# Side-chain swaps in a minibinder against a LytTR-type domain

The target is an HTH LytTR-type domain-containing protein from Lachnospiraceae.

Target sequence: MDAILHKMNFAVKKKKFKFNEGEKEINIDNILYIESKLHKLQFYIMEDKIKIYNLYGTLNELENELKDFHFIRIHQSYLTNLKYIRSVKCYKVLLCNNQELLIPKARYKNVKDEFISYKGEL

Starting binder: GNEEEEEEELAKVLQIVAEVAAYTKGMSKAARRRFIRDAEEENEDDGFSPKMRRLLRLMLYAIANQ

All structures and outcomes here are computed predictions, not laboratory measurements.

## 1. I16→N and E42→D

Binder I16, in helix 1, rests against target L38 and H39. Binder E42, in helix 2, forms a salt bridge with target R73 and hydrogen bonds with target S36, S77 and the L59 and N60 backbone. Swapping both is predicted to be very harmful, so the starting design remains the template. N16 hydrogen-bonds to the same two neighbors, while D42 keeps the salt bridge but loses the bonds to target S36 and N60. Aspartate may be too short, though either swap could be responsible.

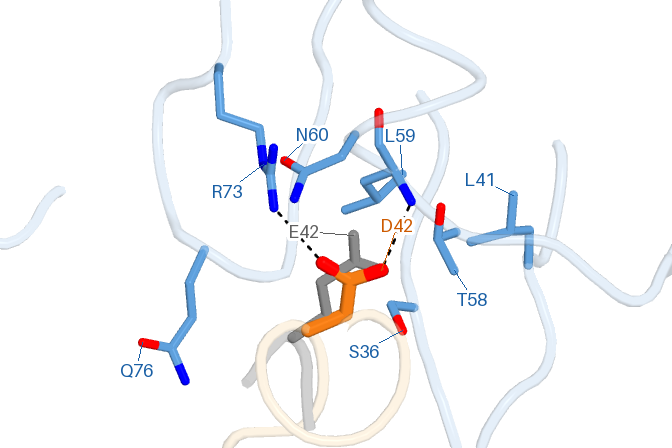
E42→D, with the old side chain gray, the new one orange and target residues, including S36, N60 and R73, blue. In every panel, a dashed line is a polar contact in that particular model; a bond that most other predictions lack is treated as absent in the text.

## 2. D46→Y

Binder D46, in the loop after helix 2, has no stable target contact. Tyrosine is predicted to be helpful, and this design becomes the template. Y46 lies against target L38, probably covering exposed hydrophobic surface. Binder E19, V20 and F35 also gain contacts with target H39, although some hydrogen bonds elsewhere disappear.

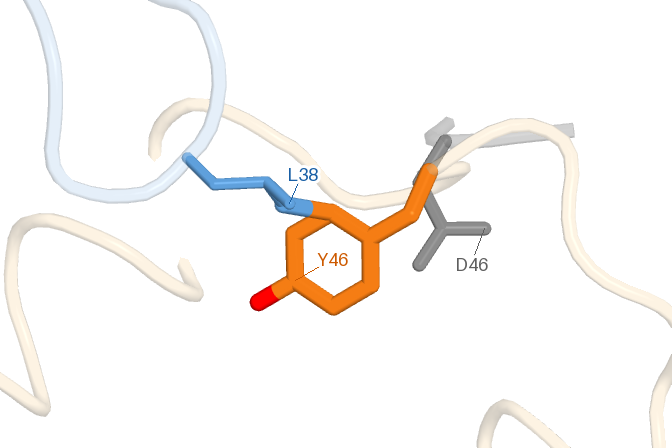
D46→Y beside target L38.

## 3. F35→Y and N43→S

Binder F35, in helix 2, contacts target H39, G57 and T58. The binder's loop residue N43 hydrogen-bonds to target S36 and the L38 backbone. The pair is predicted to be strongly harmful. No reliable binding pose emerges; the added ring hydroxyl may fit poorly, or serine may fall short of asparagine's partners.

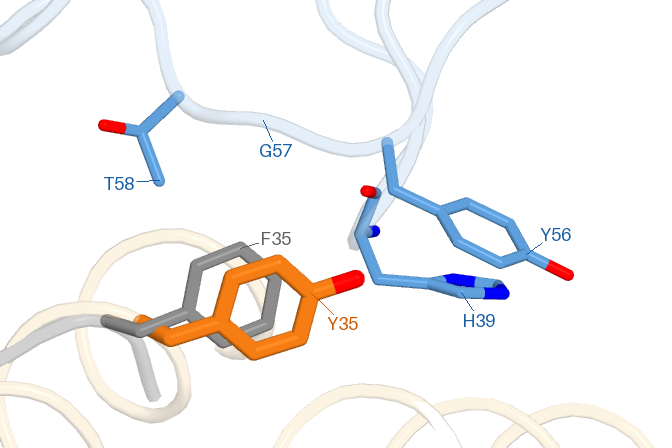
F35→Y overlaid on the template's pose, near target H39, G57 and T58.

## 4. D38→S

In helix 2, binder D38 touches target T58 and hydrogen-bonds to target N60. This swap alone is predicted to be very harmful. The binder can no longer be placed with confidence, suggesting that aspartate's reach or charge helps position the helix.

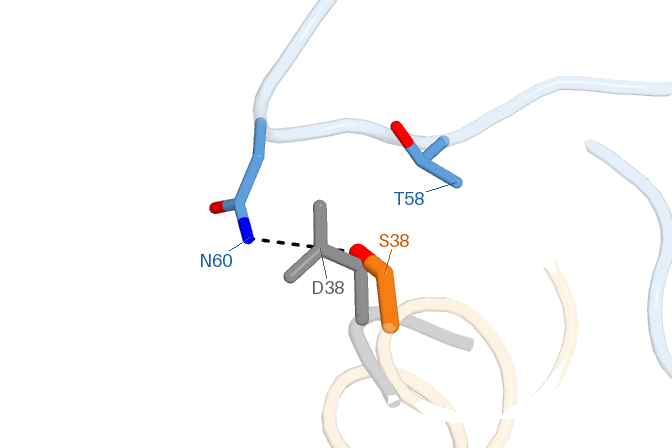
D38→S beside target T58 and N60.

## 5. E42→K and N43→R

Binder E42 pairs with target R73, and both E42 and N43 hydrogen-bond to target S36. Making them basic is predicted to be severely harmful. The pose becomes uncertain, plausibly because long, positive side chains crowd this polar site and repel target R73.

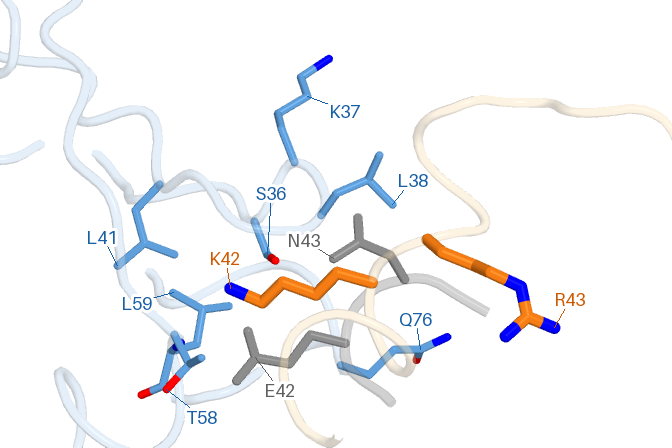
E42→K and N43→R overlaid on the template's pose, near target S36, K37 and L59.

## 6. V20→H and D38→S

Binder V20, in helix 1, touches target H39, while binder D38 meets target T58 and N60. Together the swaps are predicted to be very harmful. No dependable pose is found. D38→S does this alone, so the histidine's effect is unknown.

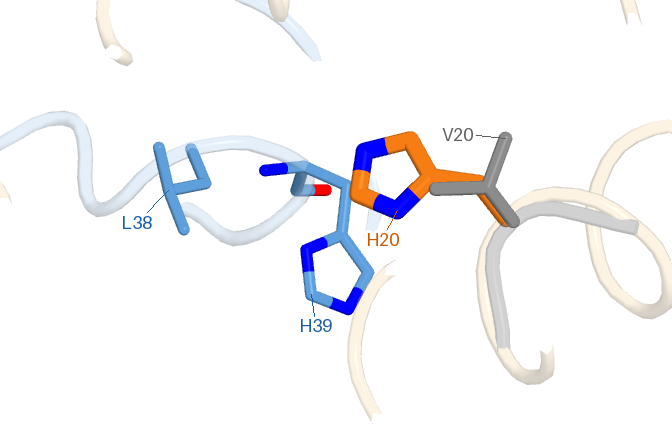
V20→H overlaid on the template's pose, near target L38 and H39.

## 7. K12→E

Binder K12, in helix 1, makes no lasting contact with the target. Reversing its charge is predicted to be harmful. E12 makes none either, so the contacts do not explain the result.

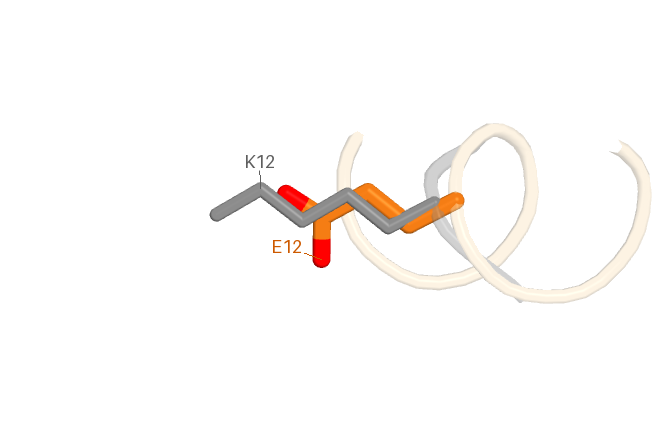
K12→E, with no target residue near enough to draw.

## 8. I16→S

Binder I16 sits against target L38 and H39. Serine here is predicted to be harmful. It only grazes both residues, which suggests that this patch needs a larger, nonpolar partner.

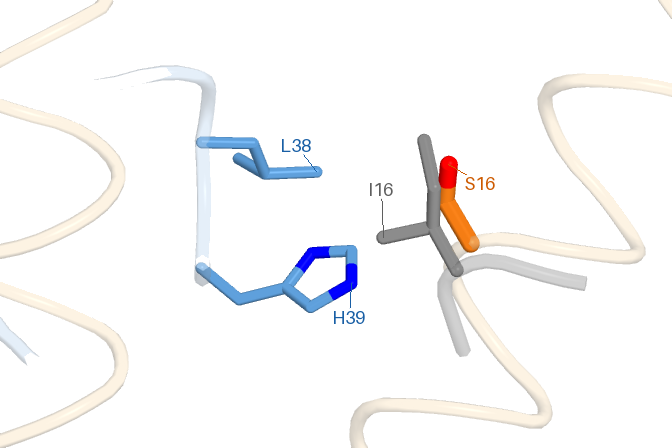
I16→S beside target L38 and H39.

## 9. E41→Y and Y46→E

Binder E41, in helix 2, scarcely reaches target Q76, and binder Y46 covers target L38. The combination is predicted to be harmful. Y41 packs against target Q76 and hydrogen-bonds to target R107, but E46 finds no steady partner. Losing the cover on the leucine may outweigh those gains.

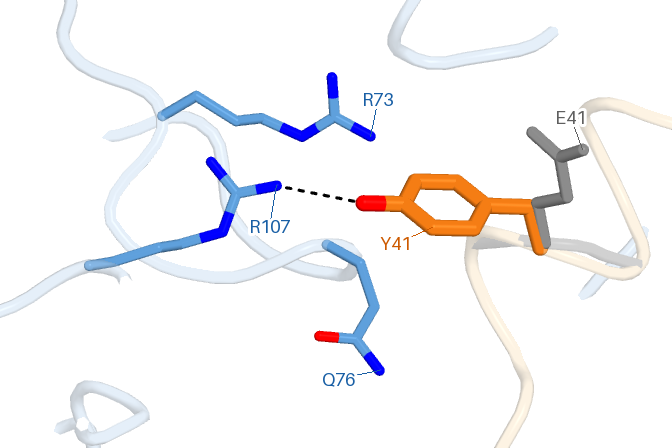
E41→Y near target R73, Q76 and R107.

## 10. A39→L and N43→D

Binder A39, in helix 2, touches target L38, and binder N43 bonds to target S36 and the L38 backbone. These swaps are predicted to be strongly harmful. Binder L39 meets target H39, while D43 gives up target S36 and bonds along the target's K37–H39 backbone. Binder I16 loses target L38, and binder E19 loses its hydrogen bond to target H39 and salt bridge to target K40. The new contacts appear to come at helix 1's expense, though neither swap is isolated.

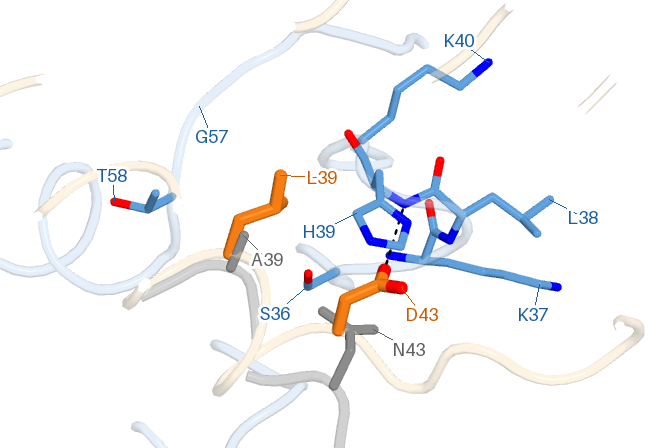
A39→L and N43→D near target S36, K37, L38 and H39.

## 11. F35→L

The ring of binder F35 lies across target H39, G57 and T58. Although it keeps the position hydrophobic, leucine is predicted to be very harmful. It merely brushes target T58, and binder I16 loses target H39. A broad, flat ring probably suits the shallow surface around the glycine better.

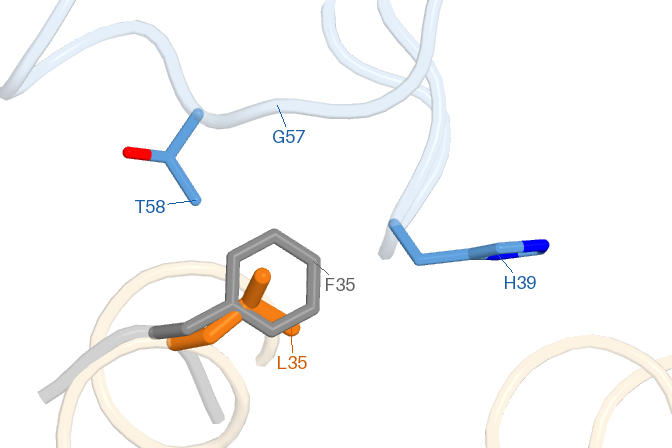
F35→L beside target H39, G57 and T58.

## 12. L10→K and A39→M

Binder L10, in helix 1, has no regular target contact, whereas binder A39 touches target L38. This pair is predicted to be helpful, and both swaps join Y46 in the template. M39 spans target L38 and H39, binder E42 gains packing against target S36, and K10 stays off the interface. Flexible methionine plausibly fills space that alanine leaves open, but a contribution from K10 cannot be excluded.

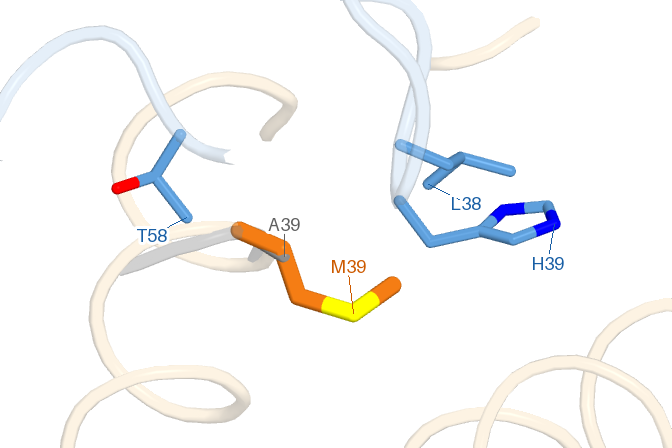
A39→M near target L38, H39 and T58.

## 13. I16→A and E19→G

Binder I16 contacts target L38 and H39. One turn along, E19 hydrogen-bonds to target H39, pairs with target K40 and leans on target Y56. Trimming both is predicted to be severely harmful. A16 retains only target L38, and G19 hardly reaches the target. Lost packing, lost polar bonds and glycine's tendency to loosen helices may all contribute.

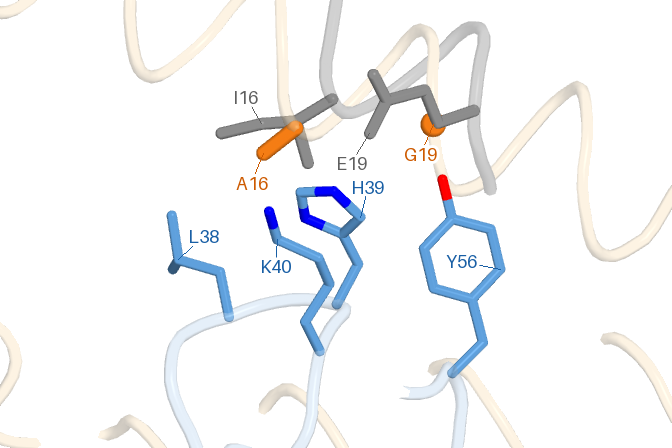
I16→A and E19→G near target L38, H39, K40 and Y56.

## 14. E19→G and N43→V

Binder E19 engages target H39, K40 and Y56, and binder N43 engages target S36, K37 and L38. The double swap is predicted to be very harmful. The complex has no well-defined pose, perhaps because neither replacement can form side-chain hydrogen bonds.

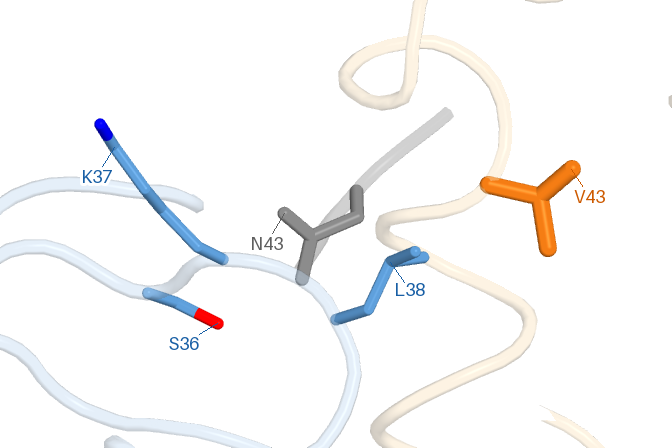
N43→V overlaid on the template's pose, near target S36, K37 and L38.

## 15. E19→G and E44→D

Binder E19 bonds to target H39 and K40, while E44, in the binder's loop, just skims target Q76. Replacing the two is predicted to be strongly harmful. Both new residues make only faint contacts, and binder V20 and F35 lose target H39. Glycine at 19 is the likelier cause, since every design carrying it fares badly, but it is never tested alone.

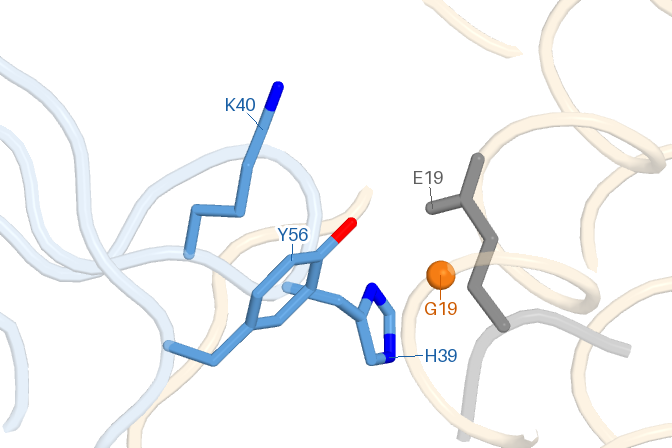
E19→G near target H39, K40 and Y56.

## 16. V20→I and G47→E

Binder V20 touches target H39, and G47, in the binder's loop, has no steady partner. The swaps are predicted to be harmless, with essentially no change, so the template is kept. I20 preserves the contact and E47 stays free, although binder E19 loses its salt bridge to target K40. Isoleucine probably does much the same job as valine.

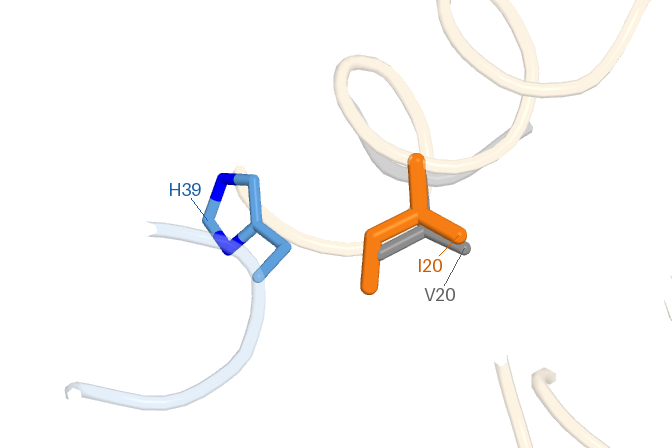
V20→I beside target H39.

## 17. E42→T

Binder E42 links target S36, T58, L59, N60, R73 and S77. Threonine is predicted to be very harmful. Only the hydrogen bond from the binder's backbone to target S77 survives, so the site appears to need glutamate's length and charge.

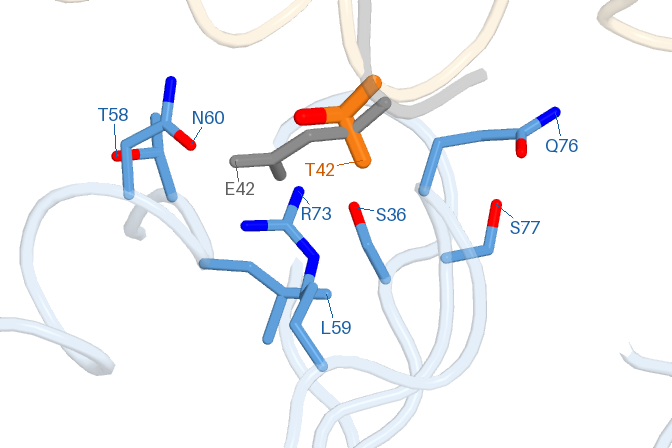
E42→T near target S36, L59, N60, R73 and S77.

## The best design and what the predictions favor

Design 12, carrying L10→K, A39→M and D46→Y, is the best overall. It is predicted to be far better than the start, with a confidently modelled interface.

Final binder: GNEEEEEEEKAKVLQIVAEVAAYTKGMSKAARRRFIRDMEEENEDYGFSPKMRRLLRLMLYAIANQ

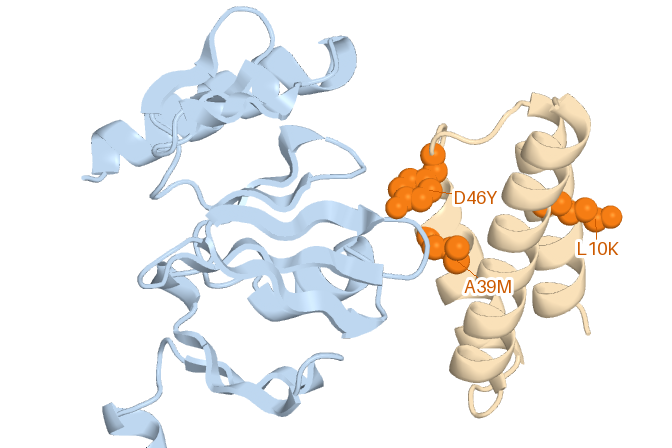
The final complex, with the target pale blue, the binder pale orange and side chains that differ from the start as orange spheres.

The predictions favor hydrophobic cover over target L38 and H39, supplied by binder I16, valine or isoleucine at 20, M39 and Y46, with the F35 ring extending onto target G57 and T58. They also favor polar side chains of matching length: binder E42 for target R73, S36 and the nearby backbone, D38 for target N60, N43 for target S36 and the L38 backbone, and E19 for target H39 and K40. The evidence for binder positions 19, 20, 39 and 43 comes only from paired swaps, and binder Y23, which contacts target Y56, is untested.

They disfavor shrinking binder I16, F35, D38 or E42 and making position 12 acidic. Less certainly, they disfavor glycine at 19, positive charge at 42 and 43, and the other replacements tried for N43. New contacts do not appear to compensate when these established ones are lost.